# Reading an antibody interface on a RelE/StbE toxin

A leucine on the target's first strand lies among three hydrophobic side chains of the antibody's light chain, with the start of a helix close by. The target is a RelE/StbE family addiction module toxin from Spirochaetales, possibly a single domain of it, and the binder is an antibody Fv. Every structure and binding effect described here is computed, not measured.

Target: MYTIKLTQIAAEFIAKLDNKSQQQVLQKIEVLKEYPLKVGKPLKGNLQDYRSIRAVGQRYRIIYQVKENEIEVIIVAVGIRRDGDKKRDIYELMKKYLKIGLLPQ

Starting design: VH: EVQLVQSGAEVKEPGSSVKVSCKASGGTIAYVPSSWVRQAPGQGLEWMGVIDLILDRLNYAQKFQGRVTITADESTTTVYMELSSLRSDDTALYYCARDPQFPNGPPDDDNNFAPWGQGTLVTVSS VL: AIRMTQSPSSLSASVGDRVTITCRASQSIFNILNWYQQKPGKAPKVLIYGADTLMSGVPSRFSGSGSGTDFTLTISRLQPEDFATYYCQQMFLSSFSFGGGTKVEIK

Here is the predicted structure of the unmutated complex.
Amino acid sequence: MYTIKLTQIAAEFIAKLDNKSQQQVLQKIEVLKEYPLKVGKPLKGNLQDYRSIRAVGQRYRIIYQVKENEIEVIIVAVGIRRDGDKKRDIYELMKKYLKIGLLPQ
Amino acid sequence: EVQLVQSGAEVKEPGSSVKVSCKASGGTIAYVPSSWVRQAPGQGLEWMGVIDLILDRLNYAQKFQGRVTITADESTTTVYMELSSLRSDDTALYYCARDPQFPNGPPDDDNNFAPWGQGTLVTVSS
Amino acid sequence: AIRMTQSPSSLSASVGDRVTITCRASQSIFNILNWYQQKPGKAPKVLIYGADTLMSGVPSRFSGSGSGTDFTLTISRLQPEDFATYYCQQMFLSSFSFGGGTKVEIK
């Protein structure tokens, strides 16, 4: 089983959710303990080292990294999927976070 | 190396307010998260709230909700904490601190410093 | 709110002893826990963040472990300068509560 670790970015987004959505996101994160490389999808481009899964239907994305040698999953970010919205879309925010060094490598 | 320098000690009357400043020096920008923590004489640490302009985070401990206001001035790299409706049990040493980043933060030691200010004694006379 | 239970509240030990301090969270906080050292008259200093990662300049005799709800700080060979009070702090969600502290006294 993989150990789950969160970034401050992920934890802060989860903290802002209503209780029901928060619990659903946390339950979805638990799925990553067993088969993190089989669930979700790899991301592309600048984000190619990350994977994502959906939560609360298709509203949220959980962005994660798998550290196979350490048997760890890093929950890098949680956010909304809002294609075309550079301010709110999680993939656009991830690009910003990479530029300013807020994401683990 | 970042240092946090706080404003000087204050003696206040019950019912008044206090505003403590915390200035970052040493070249680091004010975007790094700042918590406020207090310590009453002989007591443990008590978290009051946090501000983080990068993550758009402003949270207060429920105990202080409605009495505490945390603000930041990016142009002067200064964070402020204001506590209103003071009472004698608010007498404490007030600290500002930068929170460490998770899970490992930025990989460079210069980017993951977690300094504390020297503390500001606030005494509320009875 | 997430409550942090830290134990023991105080302990006495000799130089060279192995010291273990524990924190328990009222719910899972994953790895989002810090350990602090505070000497009398001084501001606290971060020893460990993310449950197990030493801050730069912290001696290797300090180590942290745990995830979820149960966490430990270990000092493998207690030194005279380790006389202090130690605190854990969780930083999960919106409230960053501290444990009650552990005063370590050198015999």

Numbering runs sequentially along each chain. Binder residues are marked heavy or light, and all others belong to the target. Each candidate is built on the running best and compared with it.

## Heavy CDR-H2 and the light-chain loops

The binder with heavy L55V/light N31Y is predicted to fall far short of the running best. Heavy L55 originally packs on Q8, I9 and E12 of the helix, while light N31 lies against K5 and hydrogen-bonds to the backbone of L6. The candidate has no reliable pose, and neither substitution can be blamed alone.

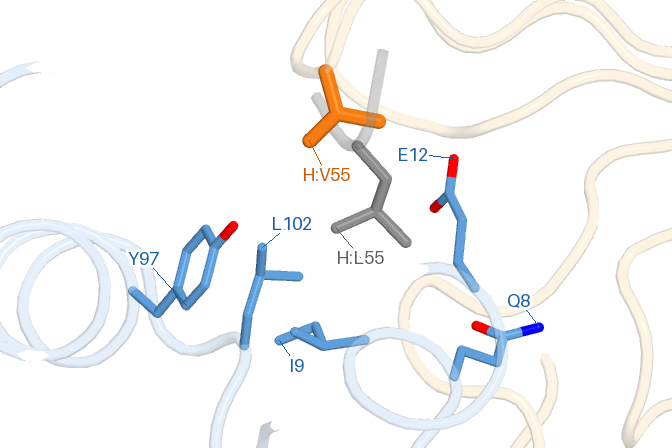
Heavy L55V laid onto the earlier pose near Q8, I9 and E12, with the old side chain gray, the new one orange and target residues blue. In every panel, a dashed line is a polar contact in that particular model; some don't hold up in repeat predictions, and the text doesn't count them.

The computed outcome of light D52Y is a loss of binding. The aspartate in CDR-L2 forms a salt bridge with K5, which neutral tyrosine cannot reproduce. That probably explains the loss, though the new pose is uncertain.

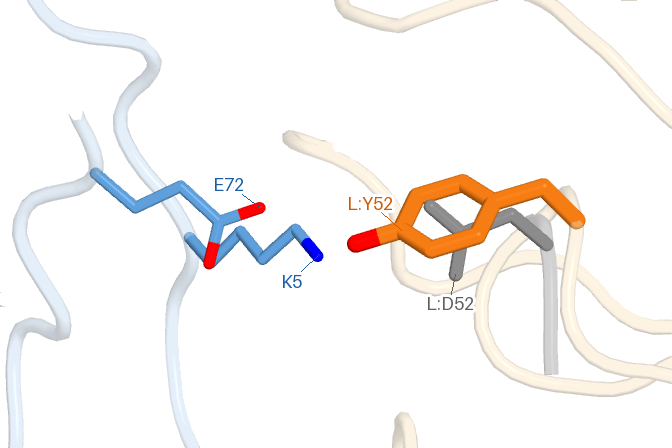
Light D52Y laid onto the earlier pose, with target K5 and E72.

Light S94Q is worth a look, because it hardly moves predicted binding. Serine in CDR-L3 grazes A15, and the longer glutamine only brushes A15 and Q22. The position seems peripheral, so light S94 stays.

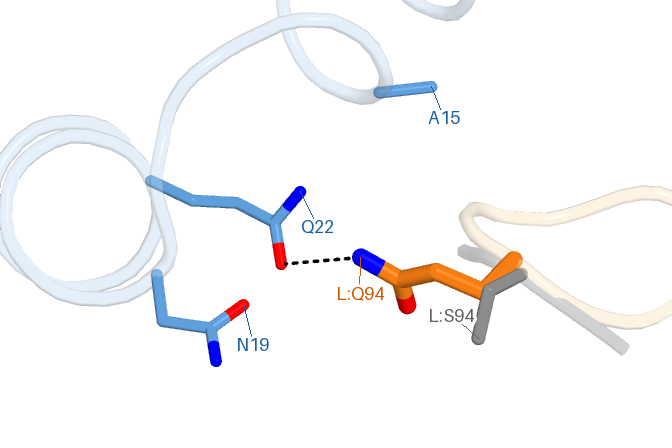
Light S94Q with target A15, N19 and Q22.

In the computational screen, light F30L is predicted to weaken binding sharply. The CDR-L1 phenylalanine covers I4, L6 and L26, a hydrophobic patch spanning strand and helix. No dependable pose emerges with leucine, which may be too small to cover that surface.

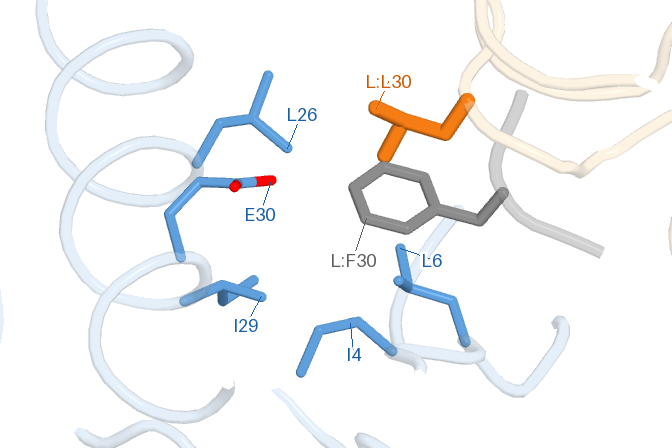
Light F30L with target I4, L6, L26 and E30.

The light I32F/light M91L change seems to hurt modelled binding. Light I32 packs on L6, whereas light M91 just skims Q8. A ring might crowd L6, but the unresolved pose and paired substitutions leave the cause open.

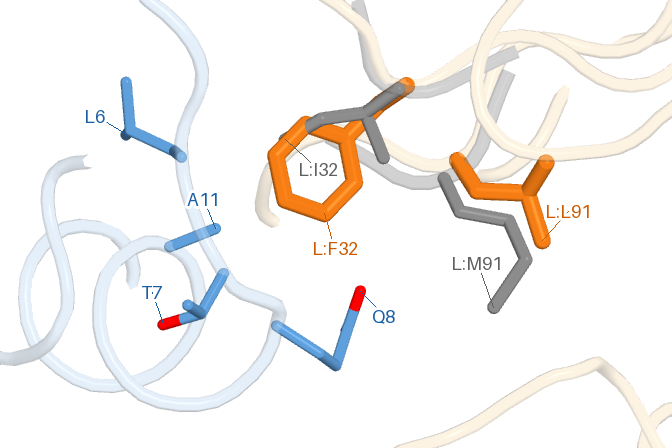
Light I32F/light M91L with target L6, T7, Q8 and A11.

Consider light N31S, which greatly worsens predicted binding and leaves no trustworthy pose. Serine is polar but shorter than asparagine, so it may fail to reach the L6 backbone or lie against K5.

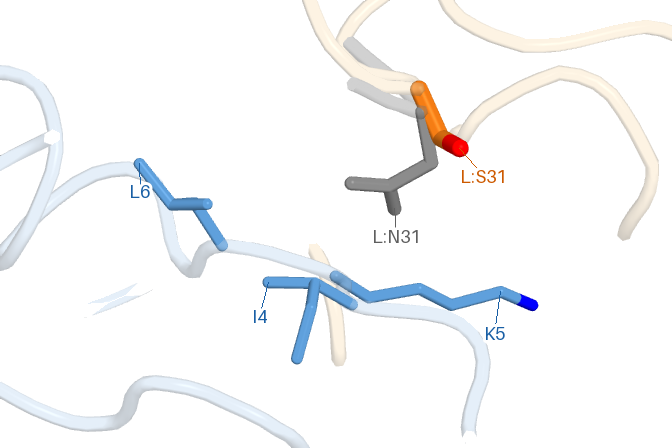
Light N31S with target I4, K5 and L6.

The binder with light D52L/light S94Y is expected to underperform the running best by a wide margin. It gives up the charge that pairs with K5 and puts a bulky ring where serine grazed A15. Lacking a firm pose, we cannot apportion the damage, though the earlier light D52Y result makes the missing charge a suspect.

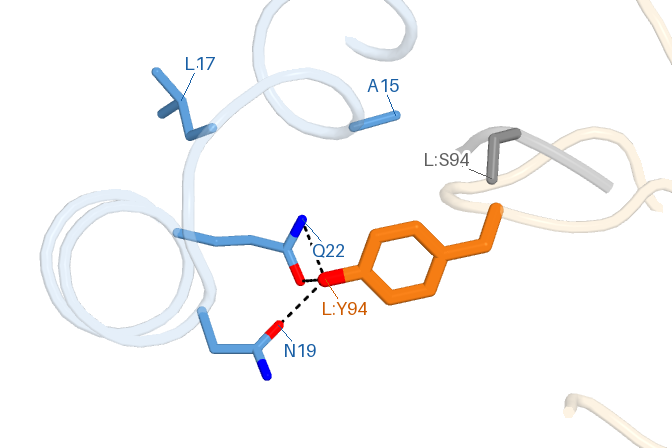
Light S94Y with target A15, L17, N19 and Q22.

## The helix face and the neighboring strand

The predicted outcome of heavy R57Q is essentially no change. Arginine in CDR-H2 packs on E12 and forms a salt bridge with it, while glutamine packs on E12 and K16. Either the new packing compensates or this bridge contributes little. Heavy R57 stays.

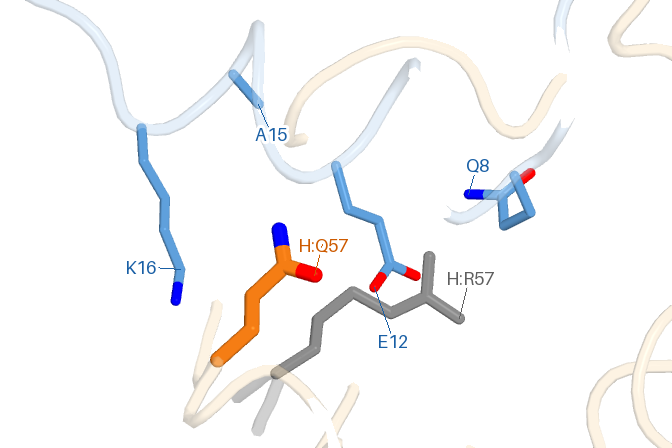
Heavy R57Q with target Q8, E12, A15 and K16.

Heavy P103Q/light N31W severely impairs predicted binding. It replaces both a CDR-H3 proline resting on T7 and the asparagine bonded to the L6 backbone, and yields no credible pose. Losing the asparagine could suffice, given light N31S, but the proline's share is unknown.

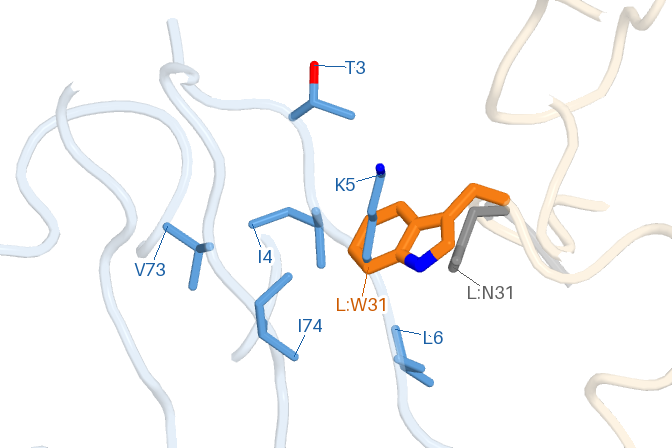
Light N31W laid onto the earlier pose, with target T3, I4, K5 and L6.

Heavy L55H is predicted to leave binding about the same. Histidine gives up the leucine's packing on Q8, I9 and E12 and merely grazes K16, and the backbone hydrogen bond from heavy D56 to K16 also disappears. The contacts do not explain why this costs so little. The starting design remains the running best.

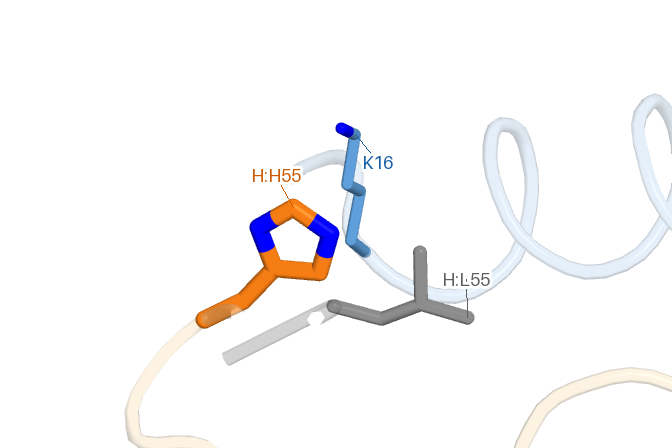
Heavy L55H beside target K16.

## Around L6

The light F92K change seems to hurt badly in the model. The CDR-L3 phenylalanine packs on L6 and A11, and the lysine candidate cannot be placed with confidence. A charged tip is probably a poor partner for these nonpolar side chains.

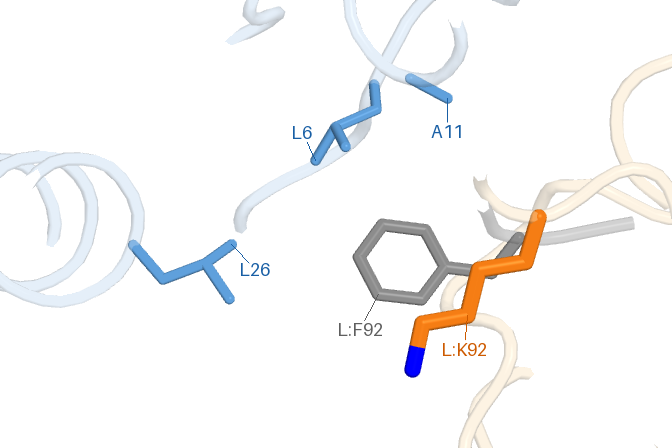
Light F92K with target L6, A11 and L26.

Consider light I32L, which improves predicted binding. Both isomers pack on L6, but leucine branches farther from the backbone and may fit more comfortably. Across the interface, heavy Y31 gains packing on I100, perhaps through a small shift in pose. This candidate becomes the running best.

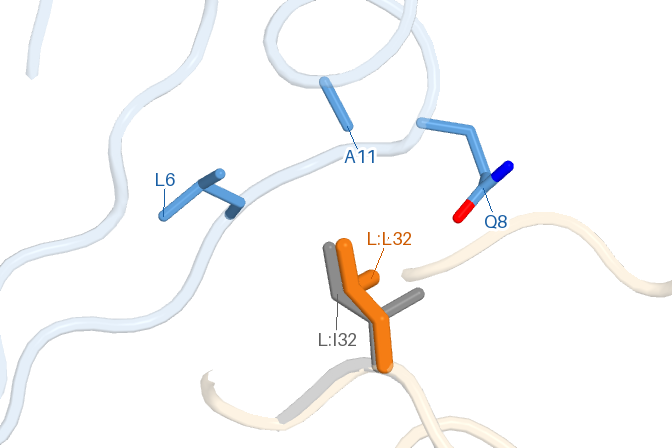
Light I32L with target L6, Q8 and A11.

The binder with light F92L is predicted to underperform the new running best, in which light F92 only lightly touches L6, A11 and L26. Leucine keeps the faint contacts with L6 and A11 but misses L26, and heavy Y31 loses its packing on I100. Since lysine also fares poorly, the ring's size and shape probably matter along with its hydrophobicity.

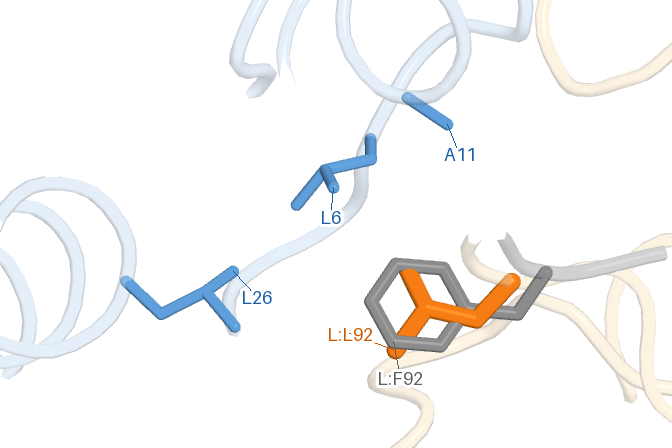
Light F92L with target L6, A11 and L26.

## The heavy chain at E12

The computed outcome of heavy D52V/heavy I54L is an improvement. Heavy D52 holds a negative charge near E12, whereas neutral valine just brushes it. Heavy I54 packs on L102, while its replacement finds no stable contact. Elsewhere, heavy P33 gains packing on E12 and heavy R57 on A15, as heavy L55 loses I9 and light L93 loses Q22. Relief of charge repulsion is a plausible cause, but neither substitution is tested alone. Both carry forward.

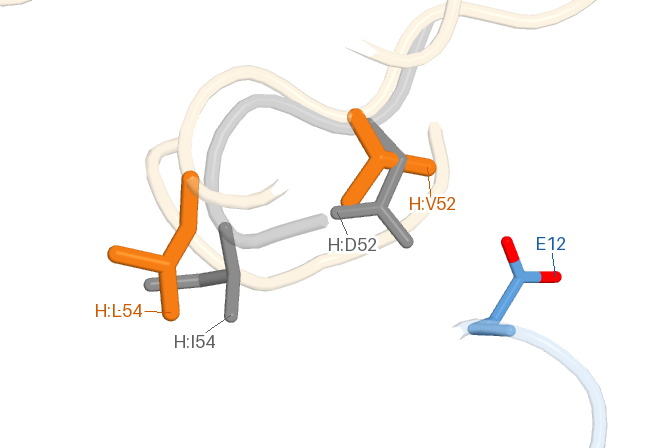
Heavy D52V/heavy I54L with target E12.

Heavy P33G makes little difference to predicted binding. The CDR-H1 proline packs on E12, and glycine makes no lasting contact. Light L93 regains Q22, while heavy R57 loses A15 and heavy F102 loses I9 and L102. These contacts appear somewhat exchangeable, and heavy P33 stays.

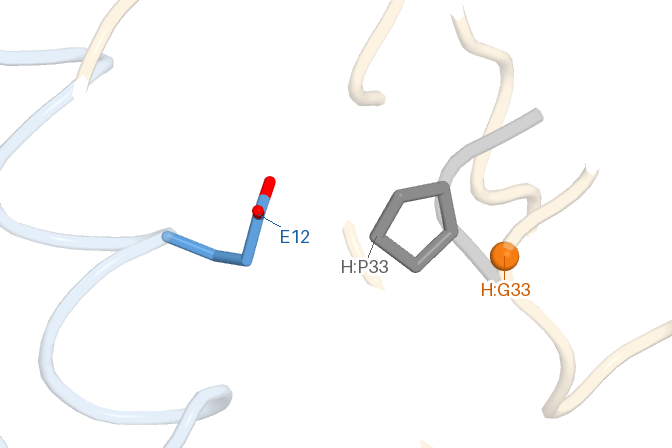
Heavy P33G beside target E12.

## CDR-L1 along the strand

In the screen, light N31L is predicted to weaken binding greatly, with no convincing pose. Leucine is close to asparagine in size and might still lie against K5, but its side chain cannot hydrogen-bond to the L6 backbone. Together with the serine result, this suggests the position needs both reach and a polar group.

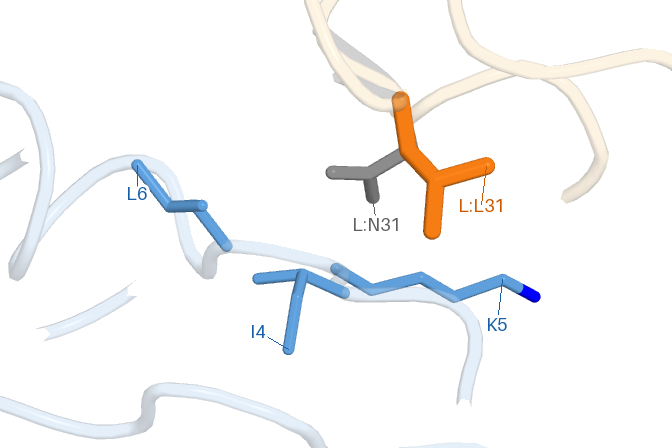
Light N31L laid onto the earlier pose, with target I4, K5 and L6.

The light F30Y change seems to help modelled binding. Tyrosine preserves the ring's packing on I4, L6 and L26 and adds a hydrogen bond to E30. Its hydroxyl apparently finds a partner at the patch's rim without sacrificing the coverage that leucine probably lacks. This candidate becomes the running best.

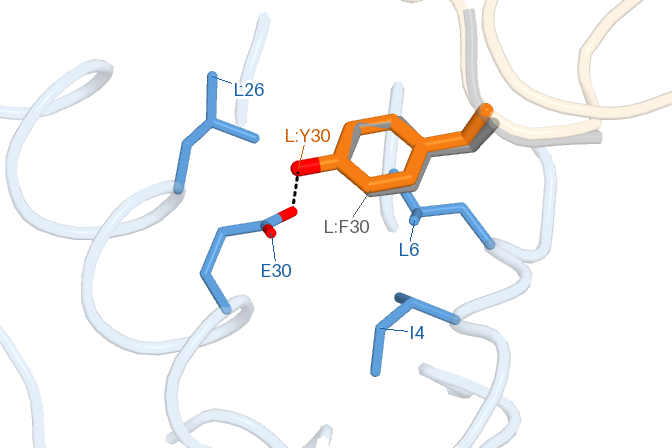
Light F30Y with target I4, L6, L26 and E30.

## What this target wants

The overall best design carries heavy D52V/heavy I54L and light F30Y/light I32L. It has a confidently modelled interface and is predicted to bind far better than the starting design.

Final design: VH: EVQLVQSGAEVKEPGSSVKVSCKASGGTIAYVPSSWVRQAPGQGLEWMGVIVLLLDRLNYAQKFQGRVTITADESTTTVYMELSSLRSDDTALYYCARDPQFPNGPPDDDNNFAPWGQGTLVTVSS VL: AIRMTQSPSSLSASVGDRVTITCRASQSIYNLLNWYQQKPGKAPKVLIYGADTLMSGVPSRFSGSGSGTDFTLTISRLQPEDFATYYCQQMFLSSFSFGGGTKVEIK

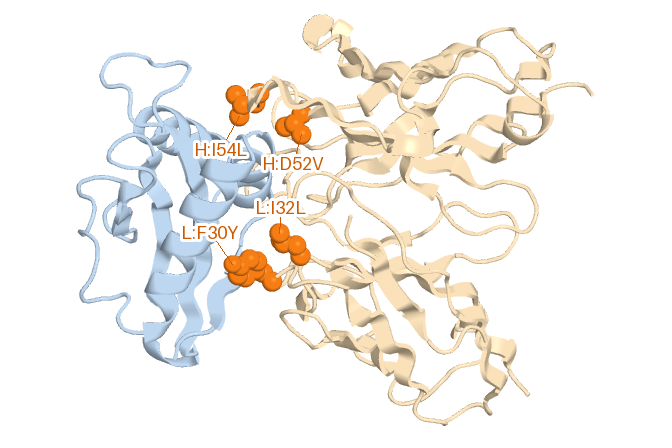
The final complex, with the target pale blue, the binder pale orange and side chains that differ from the start as orange spheres.

The predictions favor a closely fitted light chain around the target's first strand. Light position 30 wants an aromatic ring over I4, L6 and L26, preferably tyrosine to reach E30. Light 31 favors asparagine for the L6 backbone, light 32 leucine against L6, and light 52 aspartate opposite K5. Light 92 does best with phenylalanine, which packs on L26 in the final model.

The heavy chain appears more tolerant. CDR-H3 covers Q8, I9 and L102, heavy Y31 reaches K96, I100 and L102, and heavy L54 now rests on Y97. Near E12, the predictions favor valine at heavy 52 together with leucine at heavy 54, while heavy 33, 55 and 57 each accept the single substitution tested alone.

The modelled results argue against trading the light-chain rings for leucine, putting a charge at light 92, replacing light N31 or removing the partner of K5. More tentatively, they discourage an acidic side chain beside E12.